Side-chain swaps in a minibinder against a Rubrobacter lytic transglycosylase domain

A histidine in a helix, its ring able to donate or accept a hydrogen bond, is the most distinctive residue of the site considered here. Around it lie proline-bearing loops, acidic side chains and several hydrophobic residues. The target is a lytic transglycosylase domain-containing protein from Rubrobacter, possibly a single domain of it.

Target sequence: MSRKDFLKLGAAGVAGAILFAGAGRALARPRGSSLMEEFRAAARQYNVPVELLMAMGWVNTRWEMPPPHVSEYEPGNLHGTGIYGIMALVQNPSADTLGEASRLTGIPEETLKRDRAANIMGGAALLARARAAKHTPEPTPQARALSAVEGGPAYDAIAGVGGGELYRQQVADALRSGVSATTLAGERLTLPSQAGVL

Starting binder, 85 residues: MDYEKMSVDELIEVLKEIYEEASGNEAPESLKDLGKAIYKFMSKEENFSEKLAESALSALSRPWTNPEDMKEVLEYFIRLLEKAN

Co-folded model of the target and the binder:
Amino acid sequence: MSRKDFLKLGAAGVAGAILFAGAGRALARPRGSSLMEEFRAAARQYNVPVELLMAMGWVNTRWEMPPPHVSEYEPGNLHGTGIYGIMALVQNPSADTLGEASRLTGIPEETLKRDRAANIMGGAALLARARAAKHTPEPTPQARALSAVEGGPAYDAIAGVGGGELYRQQVADALRSGVSATTLAGERLTLPSQAGVL
Amino acid sequence: MDYEKMSVDELIEVLKEIYEEASGNEAPESLKDLGKAIYKFMSKEENFSEKLAESALSALSRPWTNPEDMKEVLEYFIRLLEKAN
């Protein structure tokens, strides 16, 4: 960092605080639907366990929807990974679940990267395709969540959305323990513990 | 000058200054060092995943080519840091 850049920023510090005070929370505010409604809608649309989508979203981003430029793919940069949104849709040289989600949902890739509800739909579509490949119907939502995490068809589907063994374990842990948290936009969500029905 | 010695409140103020002054196509060289400092802060906090902390390095270490996109990213990190504070 150059001394000139530091001095410029330091000199404007008080003025910067005054100028920003009116910016508010416009970009963090939900547009038309709550996060819980978006999880439920995607789960209904693609017949996947809502608890699994919520657990994945928690592990991926702590239920936030990052702007796409936060992790934009950049060759040679380990931190520019090309992983987008709350469902961690991937587009880099190793994987293209973003493109596959776009094909399955009919939603454009740029919308999937930027719109939270669309991103969740994309994740649900990928899970639904992987579950269909396993051919084993599940009798209850809780049994479906268990099947998804502990060796069932949706557990394999998590691998299809770019998750390794550690990711799958983290999702399983979130399902077993449950999660209650409040997002930056003030949305409170509760993922009930699944351990009581296992 | 050393962002890693700054408090989170001081880091937030630096981010806000960059946000308000963002215009044209000039990226401050300080963004890389700022991203490292934010990464270190977020990595120590229980409320942030390692992936989320790493995103500060990714986003703030890239060339700045569109001021509106950069403002969106800066506001995101400002809000994250203010929530944890």

All structures and binding outcomes described here come from computation, not experiment. Swaps are always in the binder, and each mutant is built on and compared with the working design, the best one so far.

1. p.Tyr76Trp is called far better for predicted binding. The starting binder has no reliably modelled placement on the target. With tryptophan in its fourth helix it acquires one, the indole lying against target Glu64, Met65, Pro66, Pro67, Val70 and Leu184. The larger ring system plausibly covers this mostly nonpolar patch more fully than tyrosine can. This mutant becomes the working design.

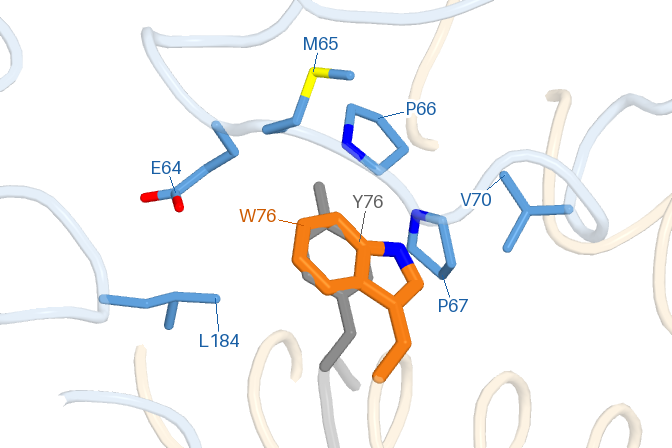
The p.Tyr76Trp swap, with the old side chain in gray, the new in orange, and target Glu64, Met65, Pro66, Pro67, Val70 and Leu184 in blue. Dashes in these pictures mark polar contacts in a single prediction; the text follows the consensus of the predictions, so the two can differ.

2. In the model, p.Asp69Tyr + p.Leu80Phe renders the binder far less sticky toward the target. Both positions are in helix 4, where Asp69 hydrogen-bonds to target His69 and Leu80 rests against target Leu184. The mutant cannot be placed reliably. Either aromatic ring may be too bulky, but their effects cannot be separated, and both swaps are dropped.

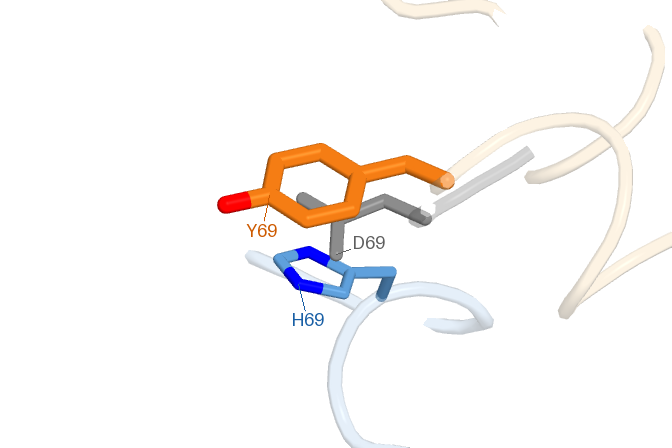
The p.Asp69Tyr swap beside target His69.

3. p.Tyr19Met + p.Lys51Phe appears inconsequential for predicted binding. Position 19, in helix 1, has no lasting target contact with either residue. In helix 3, Lys51 hydrogen-bonds to target Asn60 and touches Ile83 and Ala88. As the binder shifts, phenylalanine gives up that bond and Ala88 but reaches target Thr61, Pro66 and Ser71. Added nonpolar contact may offset the lost bond. Neither swap is kept.

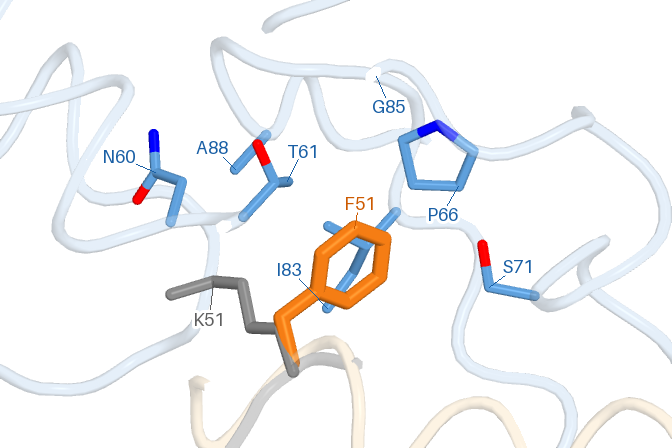
The p.Lys51Phe swap among target Asn60, Thr61, Pro66, Ser71, Ile83 and Ala88.

4. With p.Glu10Asp + p.Ala59Arg, the binder is expected to bind the target about as before. Position 10, in helix 1, makes no stable contact. In helix 3, arginine replaces the backbone hydrogen bond between Ala59 and target Val70 with bonds to target His69, while still touching Val70. The binder moves, and its Arg62 leaves the target His69 backbone for Glu72 and Glu74. Polar partners seem merely to be exchanged, and the working design stands.

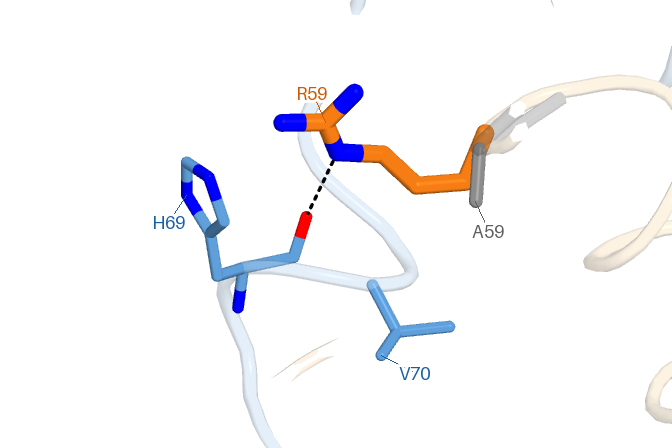
The p.Ala59Arg swap near target His69 and Val70.

5. The p.Glu46Arg + p.Leu80Arg variant shows greatly reduced predicted binding. The backbone of loop residue Glu46 hydrogen-bonds to target Arg62, whereas the new arginine only grazes it, perhaps through like-charge repulsion. Arg80 still meets target Leu184 and also Glu64, but puts a charge beside a hydrophobic partner. The binder shifts, losing contacts with target Asn60 and Thr61. Either swap could be responsible, and both are discarded.

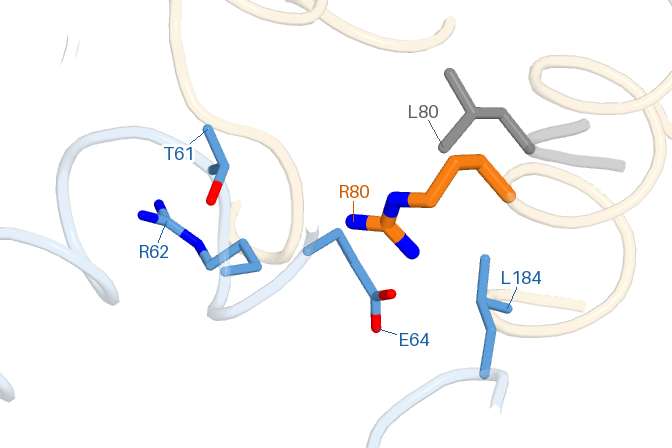
The p.Leu80Arg swap with target Thr61, Arg62, Glu64 and Leu184.

6. For p.Leu57Ile + p.Leu80Tyr, the computed call is far worse. Position 57, in helix 3, still touches target His79, and position 80 still touches target Leu184. However, binder Lys83 loses its hydrogen bond to the target Thr182 backbone, and the bond to target Arg62 passes from binder Glu46 to its loop neighbours. Position 80 has now been enlarged in three weaker mutants, suggesting limited room, though never without a second swap. Leucine stays at both positions.

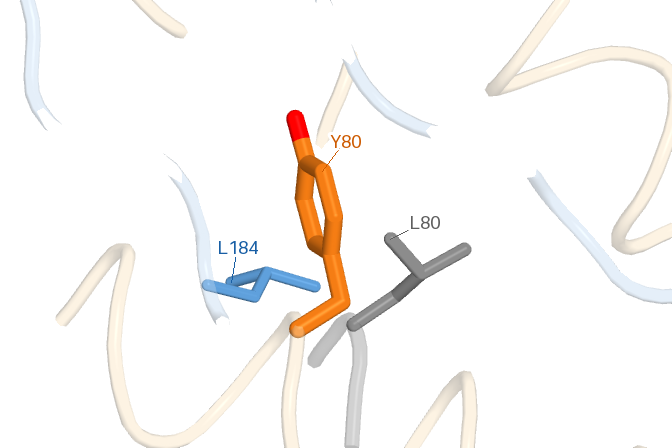
The p.Leu80Tyr swap next to target Leu184.

7. p.Ile78Val leaves the modelled binder much less sticky toward the target. Valine, one methylene group smaller, still touches target Phe20 from helix 4. Yet the binder repositions, and its Glu46 and Ser49 lose their hydrogen bonds to target Arg62 and Asn60, while salt bridges form elsewhere. The exact shape of isoleucine against the aromatic ring may help set the binder's orientation. Ile78 is retained.

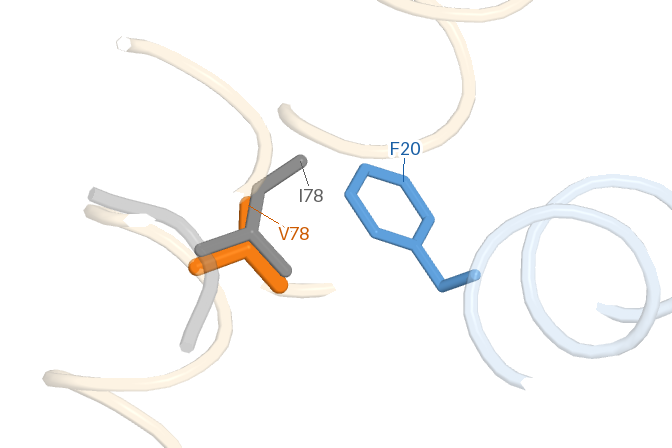
The p.Ile78Val swap beside target Phe20.

8. p.Met1Glu + p.Glu72Arg appears detrimental to predicted binding. Binder Met1 touches target Arg3, while binder Glu72, in helix 4, lies against target Pro67 and forms a salt bridge with Arg114. Neither replacement holds a lasting contact, and binder Val73 parts from target His69. Reversing the charge opposite Arg114 is a plausible cause, although the terminal swap may contribute. The mutant is set aside.

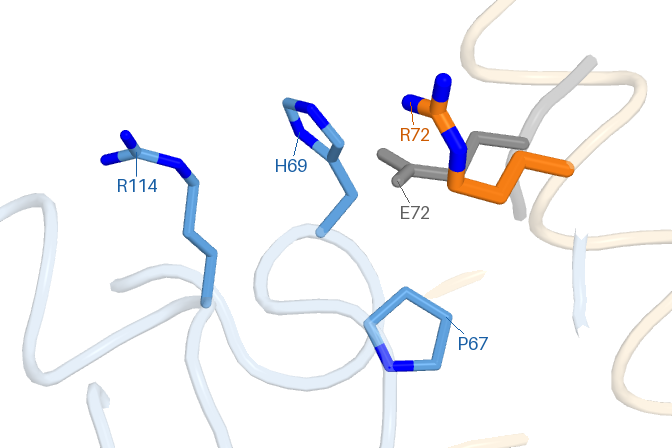
The p.Glu72Arg swap with target Pro67, His69 and Arg114.

9. p.Leu52Phe is predicted to make the binder bind the target far worse. Leu52, in helix 3, sits against target Thr61. Phenylalanine keeps that contact and extends to target Glu64, but binder Lys51 loses touch with target Ala88. A rigid ring may fit this largely polar loop less well than a branched aliphatic chain, despite reaching further. Leu52 remains.

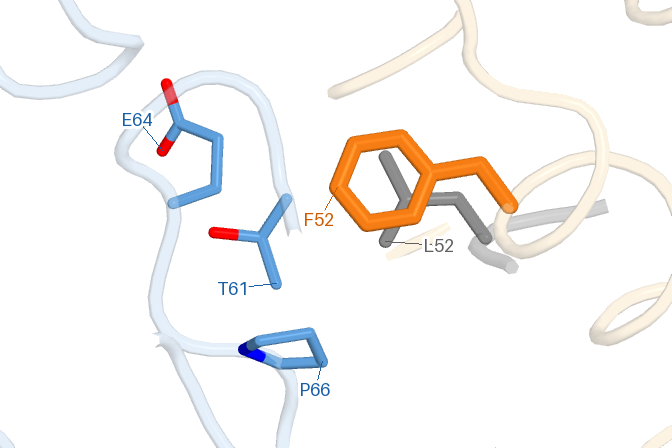
The p.Leu52Phe swap near target Thr61, Glu64 and Pro66.

10. The p.Pro63Arg + p.Ile78Leu variant shows sharply reduced binding in the model. Loop position 63 only brushes target Glu74, before and after. Leucine at 78 loses steady contact with target Phe20, and the binder shifts. Together with the valine result, this suggests a need for isoleucine's particular shape, although removing proline could also loosen the loop. Neither swap is carried forward.

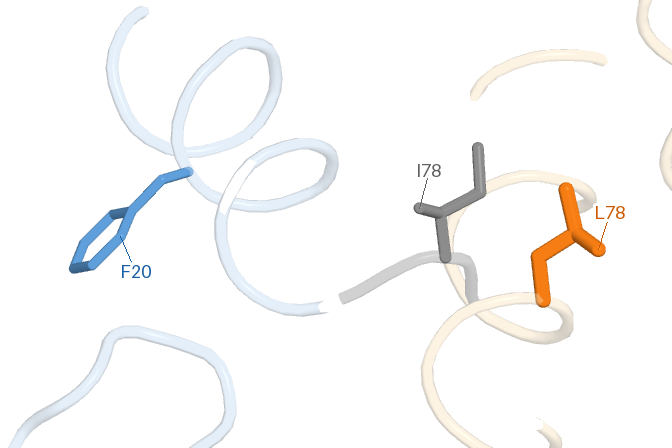
The p.Ile78Leu swap and target Phe20.

11. p.Leu57Arg is called neutral for predicted binding. Arginine lies against target His79 as leucine does, probably through the aliphatic part of its side chain. The binder moves and its Arg79 reaches target Leu184, without net benefit. Position 57 thus seems to tolerate a positive charge. The working design is unchanged.

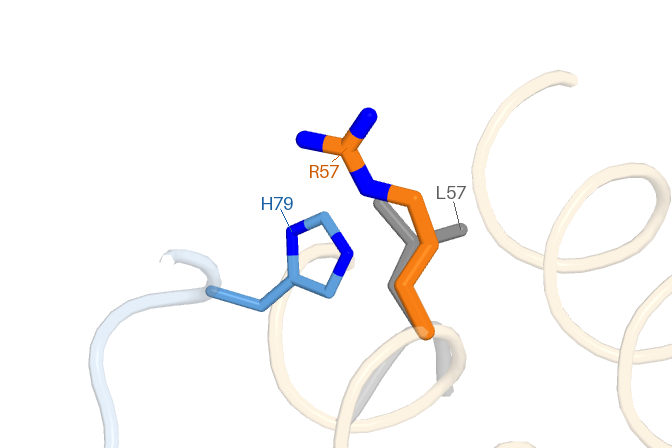
The p.Leu57Arg swap beside target His79.

12. p.Lys51Ile + p.Leu57Lys renders the binder stickier toward the target, by prediction. Ile51 keeps contact with target Asn60 but forgoes lysine's hydrogen bond and its contacts with target Ile83 and Ala88. Lys57 still meets target His79. Elsewhere, binder Arg62 gains a bond to the target Glu72 backbone and binder Arg79 touches target Leu184, while the salt bridge to target Arg114 disappears. These contacts do not clearly explain the gain, and neither swap can be credited alone. Both enter the working design.

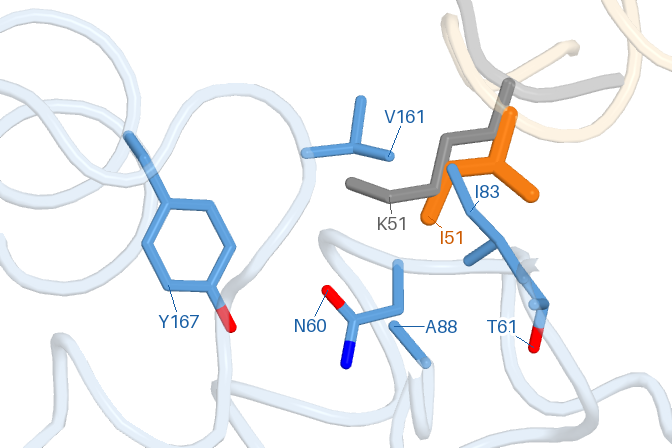
The p.Lys51Ile swap with target Asn60, Thr61, Ile83, Ala88, Val161 and Tyr167.

13. p.Asp69Glu appears to matter little for predicted binding. The longer acid still touches target His69 but no longer hydrogen-bonds to it, and the binder shifts. That bond therefore seems dispensable, at least while an acidic side chain remains in contact. Aspartate is kept.

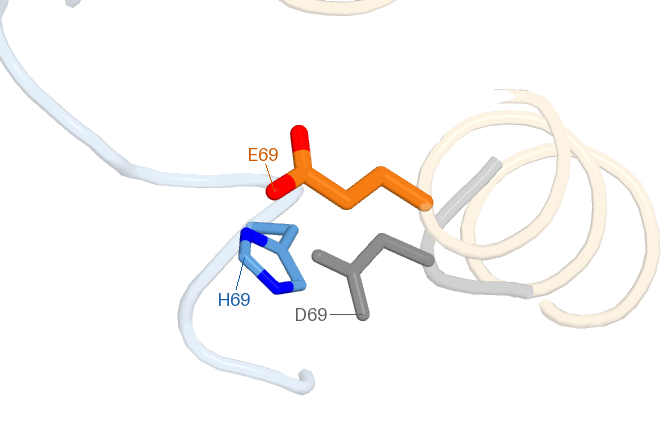
The p.Asp69Glu swap against target His69.

14. With p.Ser49Gln + p.Leu52Ser, the binder is expected to bind the target much worse. Glutamine at loop position 49 preserves serine's hydrogen bond to the target Asn60 backbone and adds contact with Thr61. Serine at 52, however, loses leucine's contacts with target Thr61 and Arg62. The binder shifts, and its Glu46 and Ile51 also disengage from that loop region. Lost hydrophobic bulk at 52 is the likelier cause, though it is not isolated. Both swaps are dropped.

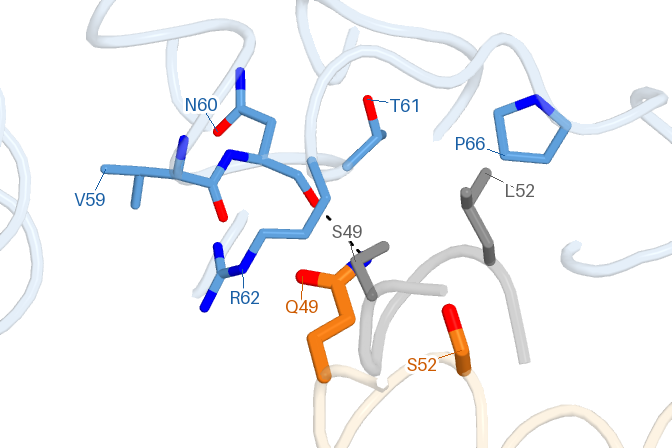
The p.Ser49Gln + p.Leu52Ser swaps with target Val59, Asn60, Thr61, Arg62 and Pro66.

15. The p.Ala37Gly + p.Trp64Tyr variant shows essentially unchanged predicted binding, despite a shift in placement. Position 37, in helix 2, has no lasting target contact, and either aromatic residue at loop position 64 only skims target His69. Ring size probably matters little at so marginal a contact. Neither swap is adopted.

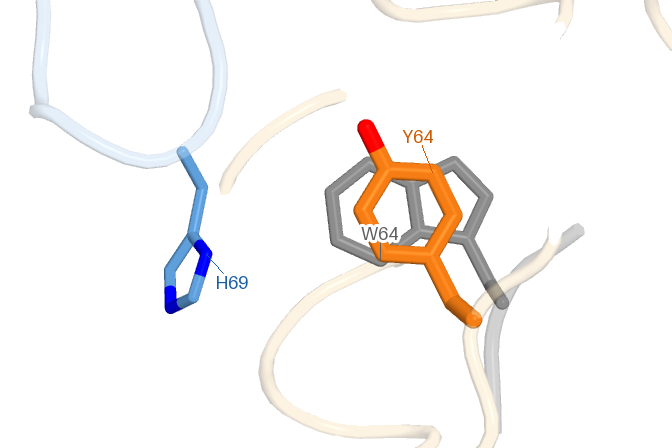
The p.Trp64Tyr swap near target His69.

16. For p.Ala37Gly + p.Glu45Asn, the computed call is no real difference. The binder repositions, but neither position 37 nor loop position 45 holds a target contact before or after. Removing a methyl group and a charge there presumably costs the interface little. The working design stands.

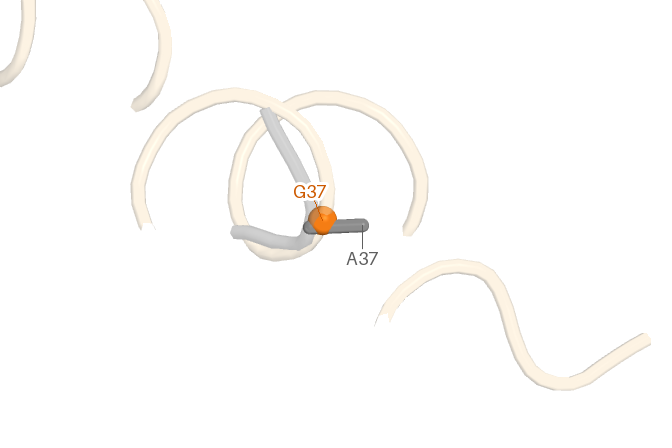
The p.Ala37Gly swap, with the old binder laid onto the new pose and no target residue close enough to draw.

17. p.Ala22Val leaves the modelled binder no more or less sticky toward the target, although its placement changes. Neither residue at this loop position engages the target steadily, so the added hydrophobic bulk apparently finds no partner. Alanine stays.

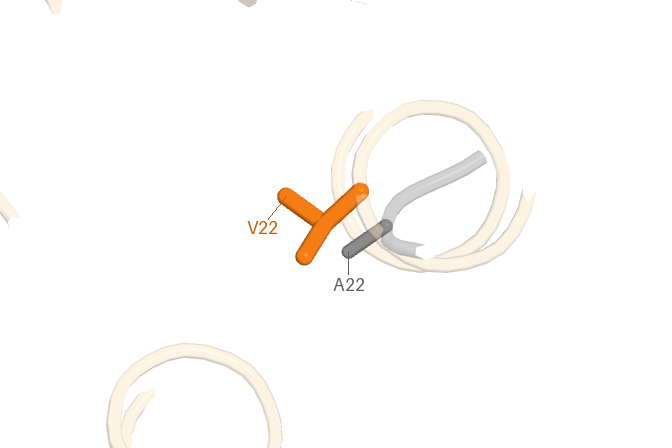
The p.Ala22Val swap, with no target residue near enough to be drawn.

18. p.Glu17Tyr appears inconsequential for predicted binding. Glu17, in helix 1, only grazes target Phe6. Tyrosine hydrogen-bonds to the backbone of target Ser2 and Arg3 and lies against Arg3, Phe6 and Ile18. The richer contacts bring no gain, possibly because the target's amino terminus is too mobile to be a firm partner. The swap is not kept.

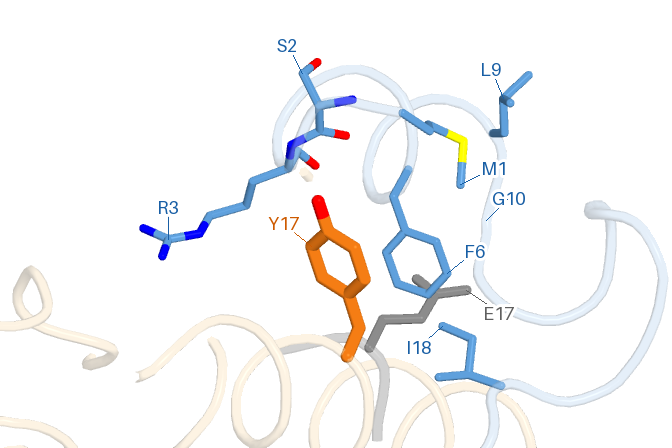
The p.Glu17Tyr swap with target Ser2, Arg3, Phe6 and Ile18.

The best design overall is mutant 12, carrying p.Lys51Ile + p.Leu57Lys + p.Tyr76Trp. It is predicted to bind far better than the starting binder, and its interface is modelled with confidence.

Final binder: MDYEKMSVDELIEVLKEIYEEASGNEAPESLKDLGKAIYKFMSKEENFSEILAESAKSALSRPWTNPEDMKEVLEWFIRLLEKAN

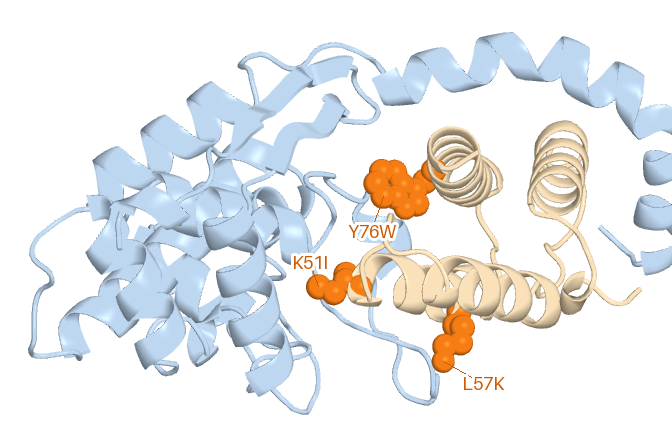
The final complex, with the target in pale blue, the binder in pale orange, and side chains that differ from the start as orange spheres.

The predictions favor, above all, tryptophan at binder position 76, spread over target Glu64 to Pro67, Val70 and Leu184. They also favor closely fitted aliphatic residues in the binder: Ile78 against target Phe20, Leu52 against target Thr61 and Arg62, and, on less direct evidence, Leu80 against target Leu184. Binder Ile51 beside target Asn60 and Lys57 beside target His79 are favored as a pair.

Polar contacts surround these residues. Binder Arg62 pairs with target Glu72 and Glu74, binder Lys83 with target Glu64, and binder Ser58 with the target His79 backbone, though none of these is tested by a swap. Either acid serves at binder position 69, opposite target His69.

The predictions argue against valine at binder position 78 and phenylalanine at 52. More tentatively, since these come in pairs, they disfavor leucine at 78, serine at 52, aromatic residues or arginine at 80, tyrosine at 69, and charge reversal at 46 or 72. Peripheral swaps bring no computed gain, even when they add contacts.